Researcher: The target is a DUF3304 domain-containing protein from Klebsiella.
Target sequence: DGMSGADLNLYNHGPDAIVSVQANGYGGPGANSSGGGGGFCCVMVPDVWRPGLTAKITWTSDPNAWIDPKHIPDDHASHYQRHGPITVPIERWEKGQGCGFDVHIFPCDKVRIVRSCIPPGQPGYPVPQSPPDWKQRAQKILIK
Starting nanobody, numbered sequentially like the target: EVQLVESGGGLVQAGGSLRLSCVASGISIRKRSLAWYRQPPGNERDWVATIGKELEFYADSVKGRFTVSRDNAKNTLYLQMNSLEPEDTATYYCWDRRSHIWGQGTLVTVSS

Modelled complex:
Amino acid sequence: DGMSGADLNLYNHGPDAIVSVQANGYGGPGANSSGGGGGFCCVMVPDVWRPGLTAKITWTSDPNAWIDPKHIPDDHASHYQRHGPITVPIERWEKGQGCGFDVHIFPCDKVRIVRSCIPPGQPGYPVPQSPPDWKQRAQKILIK
Amino acid sequence: EVQLVESGGGLVQAGGSLRLSCVASGISIRKRSLAWYRQPPGNERDWVATIGKELEFYADSVKGRFTVSRDNAKNTLYLQMNSLEPEDTATYYCWDRRSHIWGQGTLVTVSS
Repeated sequence: DGMSGADLNLYNHGPDAIVSVQANGYGGPGANSSGGGGGFCCVMVPDVWRPGLTAKITWTSDPNAWIDPKHIPDDHASHYQRHGPITVPIERWEKGQGCGFDVHIFPCDKVRIVRSCIPPGQPGYPVPQSPPDWKQRAQKILIK
Repeated sequence: EVQLVESGGGLVQAGGSLRLSCVASGISIRKRSLAWYRQPPGNERDWVATIGKELEFYADSVKGRFTVSRDNAKNTLYLQMNSLEPEDTATYYCWDRRSHIWGQGTLVTVSS
């Protein structure tokens, strides 16, 4: 049945650190503000896009910390804020562009999910341009 | 343990060619999304090319000059660089999207 595992990546456009994300129950990485990349394998996704594809997204933020995504404290949580679950459409990707599963989180709990073999910041990437690499500080991104 | 080792960098005159290799161990590169990035001196890493299962994708600055490919039997990713220009001078890295592992890099210097 045309399903494959995709690397779950997180890109954080908001001001707070994100300590963890899940898509359909599959765990993914954290990301500091303006940070991202570094995926966890794997969320199961159809090989071919079709209308109505969604994923349930949950995440936990930490408004008081700048964290190393590889060394997130495992249970220190009294200031953590939980978000979701929210059902988010998986945006259409062109055939052959299914290299990852990119969850973009913006202020006010706005979330976009895209798949692309082209990285953020390059022409053709579906999410509007931030600074040229994923480690630069987030810019406000108009979500409409 | 995932390791990526780049080789093939060196000094080349403008207009010349080089072929870079990235040998992977601890993973199979078959059907895996891998990429080449480069870091010019004093600058951030820039994306160069991505190889997916069936298609390759290139930054506008290298389109038509660079070709990414893989040899599954040798577990090796290649970057063929033609028509090199001085602005191609950089340390070139291969990158595995799944593990977020980078190689150590190989320096390419293009002289006029």

Modeller: All the structures and binding outcomes we discuss are computed, and none is measured.

Researcher: The first step is L55F, in the binder's CDR2. How does it compare with the starting design, our reference?

Modeller: It is predicted to be neutral, so the reference stays. Leu55 rests against target Gly96, and the larger phenylalanine reaches target Lys95 as well. Elsewhere, binder Tyr37 meets target Pro119, Phe57 meets Gly96, and Arg97 hydrogen-bonds to the backbone of Ser116. However, Phe57 loses target Ile118, so the gains and the loss may cancel.

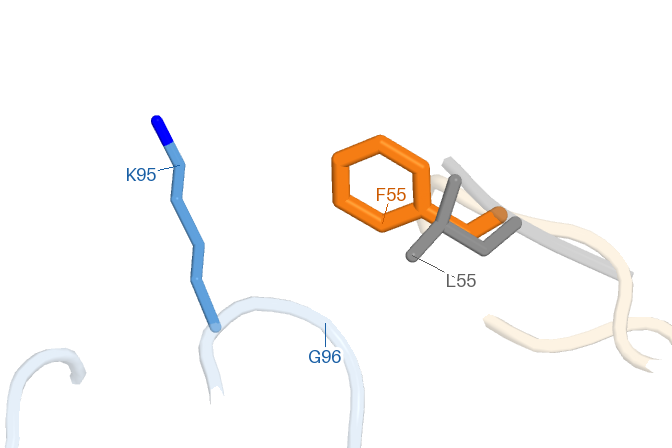
L55F beside target Lys95 and Gly96, with the old side chain gray, the new one orange and target residues blue. Only one of the repeated predictions is pictured each time, with dashes for its possible hydrogen bonds; some don't hold up in repeat predictions, and the text doesn't count them.

Researcher: What about L55F+A59V, both in CDR2?

Modeller: Computed binding goes down. In the reference, binder Ala59 only grazes target Gln122, and the variant cannot be placed reliably on the target. Since L55F alone is neutral here, suspicion falls on the valine. Its branched side chain may fit poorly, though A59V is not tried by itself.

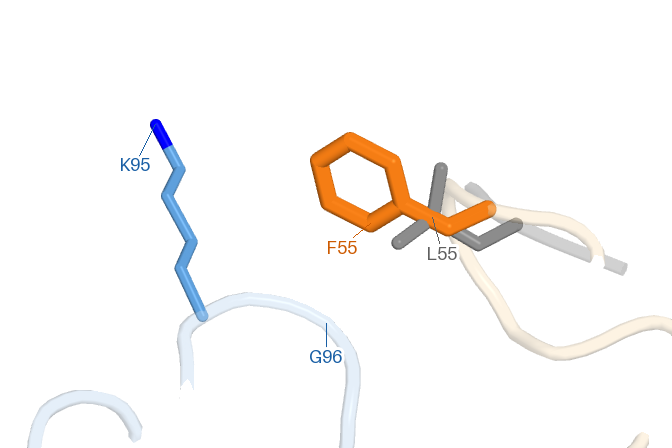
The L55F replacement of this pair, with target Lys95 and Gly96.

Researcher: And F57Y, also in CDR2?

Modeller: That ranks lower than the reference. Binder Phe57 lies against target Gln97, Cys117 and Ile118, and with tyrosine the binding arrangement becomes uncertain. The only addition is a hydroxyl. It may lack room or a hydrogen-bond partner on this partly hydrophobic patch.

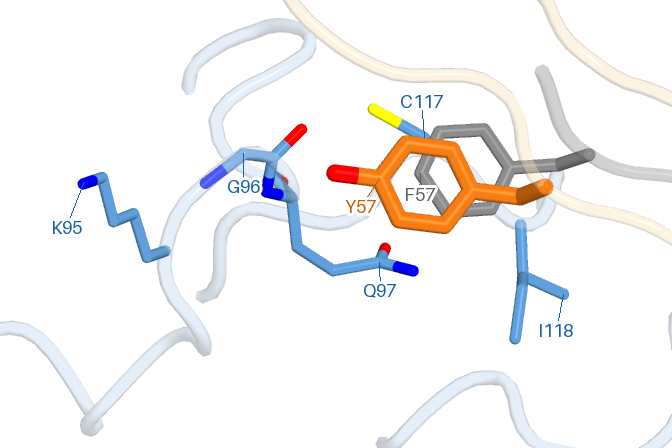
F57Y with target Lys95, Gly96, Gln97, Cys117 and Ile118.

Researcher: How does S33L+R97S fare, changing CDR1 and CDR3 together?

Modeller: The pair is predicted to be deleterious. Binder Ser33 and Arg97 both contact target Cys99, and Arg97 forms a salt bridge with target Asp102. The variant has no dependable docked structure. Leucine could crowd Cys99, and serine at 97 cannot supply the positive charge, but this step does not separate the two effects.

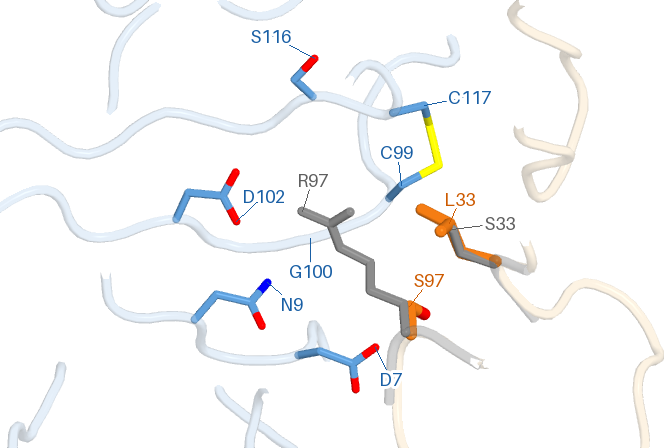
S33L+R97S laid onto the earlier design's pose, with target Asp7, Asn9, Cys99, Gly100, Asp102, Ser116 and Cys117.

Researcher: What does R98D do in CDR3?

Modeller: It scores below the reference. Binder Arg98 leans on target Cys41, whereas the aspartate variant has no trustworthy placement. Aspartate is much shorter and reverses the charge, and either difference could matter.

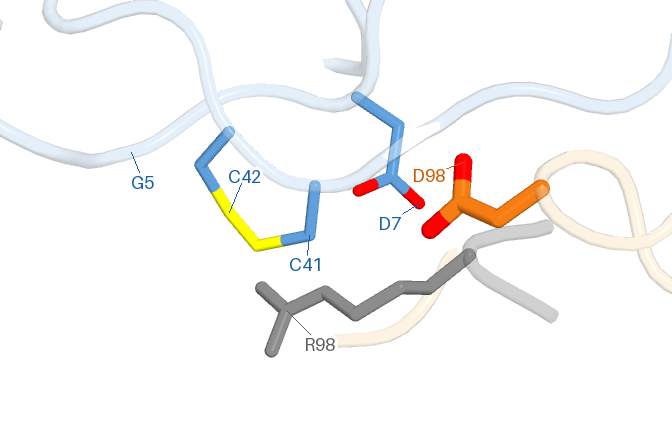
R98D with target Gly5, Asp7, Cys41 and Cys42.

Researcher: And R98E, at the same position?

Modeller: This is also computed to be unfavorable, and again the complex is poorly defined. Glutamate is longer than aspartate, yet that does not make up for losing arginine against target Cys41. A negative charge may be unwelcome near target Asp7, or the site may need arginine's full reach.

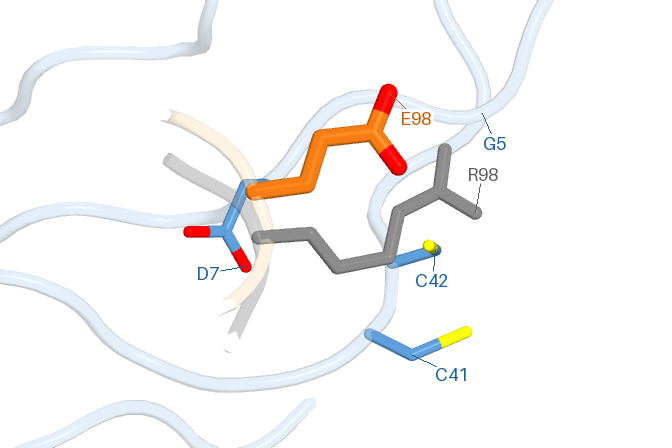
R98E with target Gly5, Asp7, Cys41 and Cys42.

Researcher: Back in CDR2, what happens with L55Y?

Modeller: Computed binding is about unchanged, and we keep the starting design. Tyrosine contacts target Gly96 as leucine does, but the binder shifts on the target. Binder Tyr37 gains Pro119, Arg97 hydrogen-bonds to the Ser116 backbone, and the backbone of Arg98 hydrogen-bonds to that of target Gly39. Meanwhile, binder Phe57 loses Ile118. As with phenylalanine, a ring here seems to trade contacts without a net benefit.

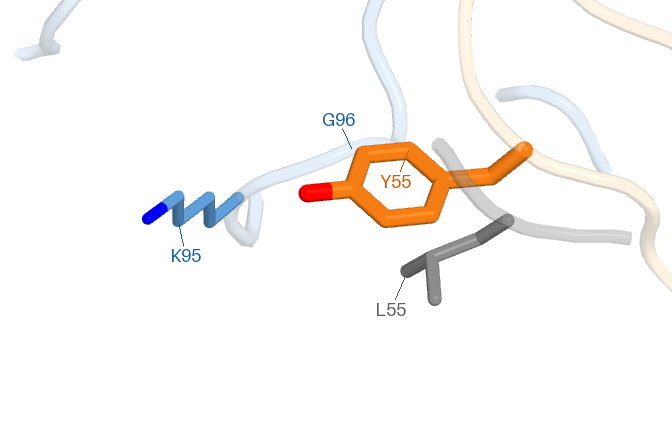
L55Y with target Lys95 and Gly96.

Researcher: What is the prediction for S33A, in CDR1?

Modeller: Computed binding goes up, and this becomes the reference. Alanine keeps serine's contact with target Cys99, while binder Arg97 gains a salt bridge with target Asp7. A small nonpolar side chain plausibly suits the cysteine better than a hydroxyl does, and may let the arginine settle between the aspartates. A preference for small size would also fit the earlier pair containing leucine.

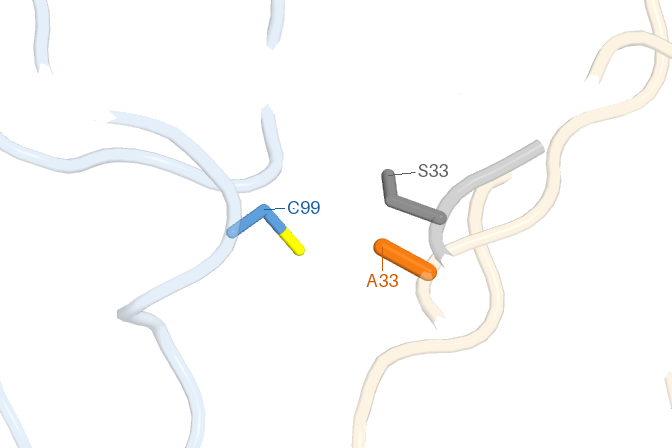
S33A with target Cys99.

Researcher: How about K31G, in the same loop?

Modeller: It ranks higher, so the reference now carries S33A+K31G. Neither lysine nor glycine at 31 touches the target consistently, but binder His100 gains a hydrogen bond to target Asp7. The effect looks indirect. Glycine allows backbone angles that other residues resist, which might help the loops adjust, although the contacts do not establish that.

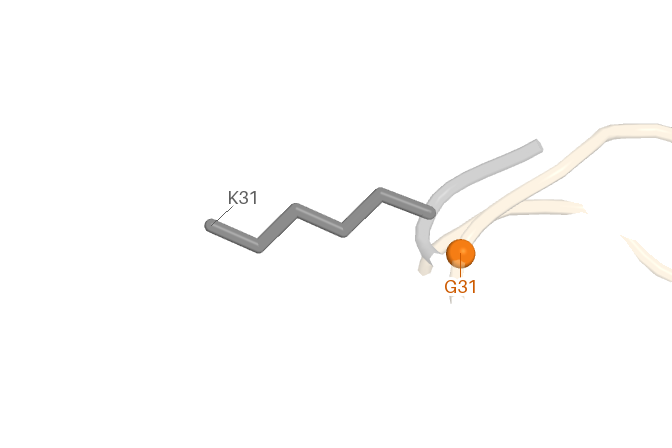
K31G, with no target residue close enough to be drawn.

Researcher: What does L55F do on this reference?

Modeller: Here it scores far below. Binder Leu55 sits against target Gly96, and with phenylalanine the model no longer settles on a binding mode. The same replacement is neutral on the starting design, so its effect depends on the rest of the binder. The contacts do not reveal why the CDR1 changes make such a difference.

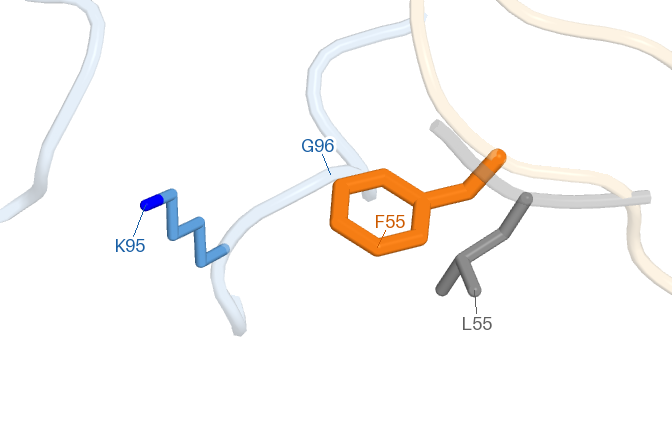
L55F with target Lys95 and Gly96.

Researcher: And G52N, in CDR2?

Modeller: It is predicted to be strongly deleterious. Binder Gly52 makes only a faint contact with target Cys99, and the asparagine variant cannot be positioned with confidence. Adding a side chain takes up space and restricts the backbone, which the loop may not accommodate with its present neighbors.

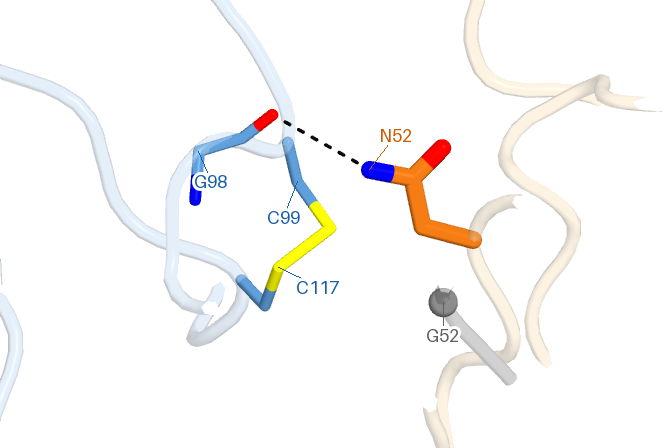
G52N with target Gly98, Cys99 and Cys117.

Researcher: What comes of R97G, in CDR3?

Modeller: Computed binding goes down sharply. In the reference, binder Arg97 lies against target Asp7 and Cys99, forms salt bridges with Asp7 and Asp102, and hydrogen-bonds to the Cys99 backbone. Glycine has no side chain to do any of this, and no reliable complex emerges. This suggests that the arginine is an anchor.

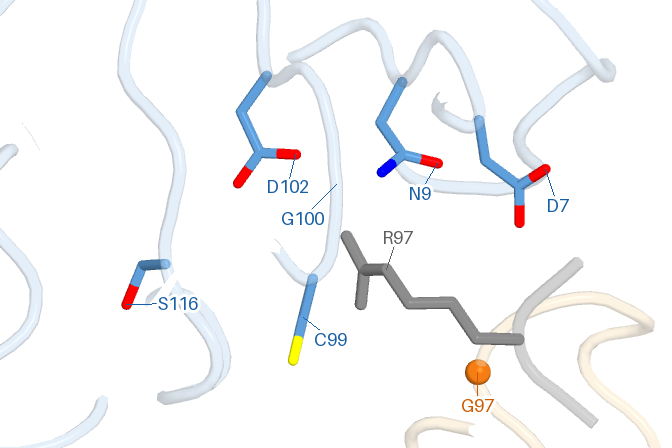
R97G with target Asp7, Asn9, Cys99, Gly100, Asp102 and Ser116.

Researcher: What about G52N+L55F together?

Modeller: The combination scores above the reference and takes its place. Where Gly52 merely brushes target Cys99, Asn52 nestles against Cys99 and Cys117 and hydrogen-bonds to the backbone of Gly96. Phe55 keeps leucine's contact with Gly96 and adds target Lys95. Binder Thr50 also gains side-chain packing against Cys117, and Phe57 reaches Gly96.

Each replacement alone ranks far lower on the same background, so the benefit belongs to the pair. Both contact Gly96, and they may support a fit to that target loop which neither can hold alone. Glycine leaves its backbone accessible, which suits both an amide's hydrogen bond and a flat ring.

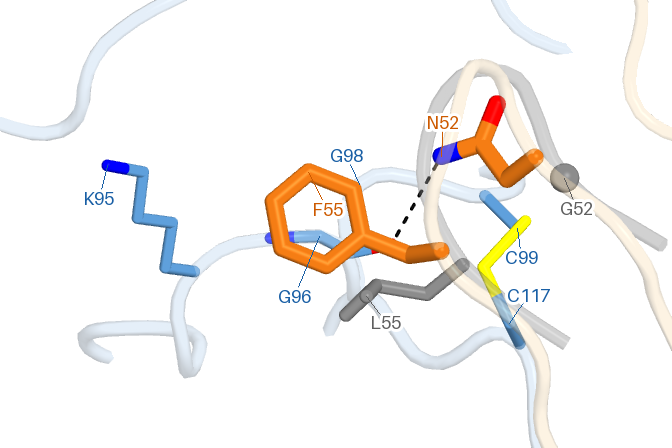
G52N+L55F with target Lys95, Gly96, Gly98, Cys99 and Cys117.

Researcher: How does S99T, in the binder's CDR3, compare?

Modeller: It is computed to be favorable and is carried into the reference. Neither serine nor threonine has a persistent contact with the target, so the contacts do not explain the gain. Threonine's branched side chain might steady the loop that carries Arg97, Arg98 and His100, but that is conjecture.

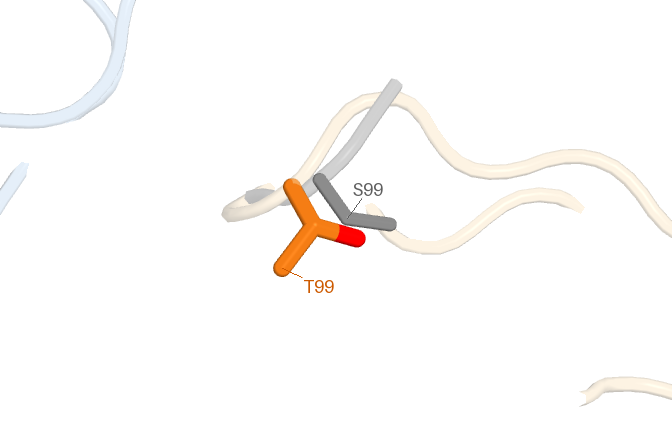
S99T, with no target residue near enough to be drawn.

Researcher: And R97N?

Modeller: It ranks far lower, and the reference stands. Here binder Arg97 contacts target Asp7 and Cys99, makes salt bridges with Asp7 and Asp102, and hydrogen-bonds to the Ser116 backbone. Asparagine only skims Asp7 and Cys99, and binder Arg98 also loses its contact with target Cys42. Taken with the glycine result and the pair containing serine, this suggests that polarity is not enough and the site needs length and positive charge.

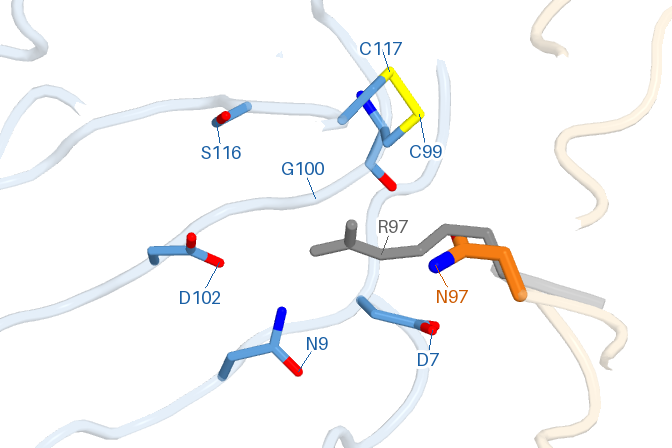
R97N with target Asp7, Asn9, Cys99, Gly100, Asp102, Ser116 and Cys117.

Researcher: Which design is best overall?

Modeller: The one carrying K31G+S33A+G52N+L55F+S99T. Its predicted binding ranks far higher than that of the starting design, and its interface is modelled with confidence.
Final sequence: EVQLVESGGGLVQAGGSLRLSCVASGISIRGRALAWYRQPPGNERDWVATINKEFEFYADSVKGRFTVSRDNAKNTLYLQMNSLEPEDTATYYCWDRRTHIWGQGTLVTVSS

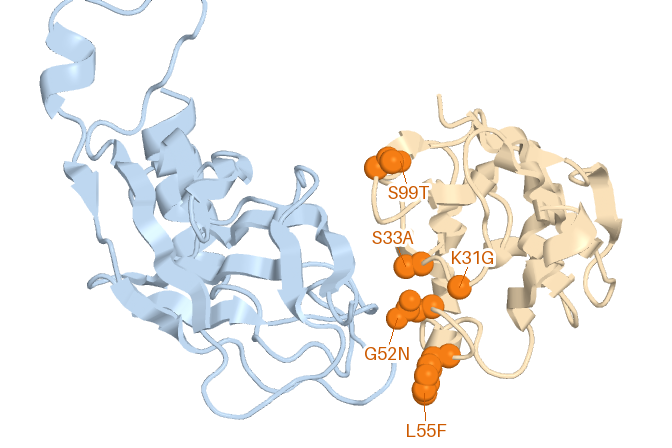
The whole final complex, with the target pale blue, the binder pale orange and the side chains that differ from the start as orange spheres.

Researcher: What does this target want from a binder?

Modeller: The predictions favor a long, positively charged side chain at binder position 97, where arginine bridges target Asp7 and Asp102 and lies against Cys99. Beside it, Arg98 covers target Cys41 and Cys42, and His100 hydrogen-bonds to Asp7 and touches Gly39.

They also favor a close fit between CDR2 and the target loops around Gly96 and Cys117. Asn52 and Thr50 supply hydrogen bonds to the target's backbone, while the Phe55 and Phe57 rings cover Lys95, Gly96, Gln97, Cys117 and Ile118. Framework Trp47 extends that surface over target Ile118, Pro119 and Gln122, though no step tests it. Small, nonpolar alanine is preferred at 33, and glycine at 31 and threonine at 99 appear to help indirectly.

The predictions argue against short, uncharged residues at 97, acidic residues at 98 and tyrosine at 57. Leucine at 33 and valine at 59 are suspect, but each appears only in a pair. Finally, avoid introducing Asn52 or Phe55 without the other, since they are favored only together.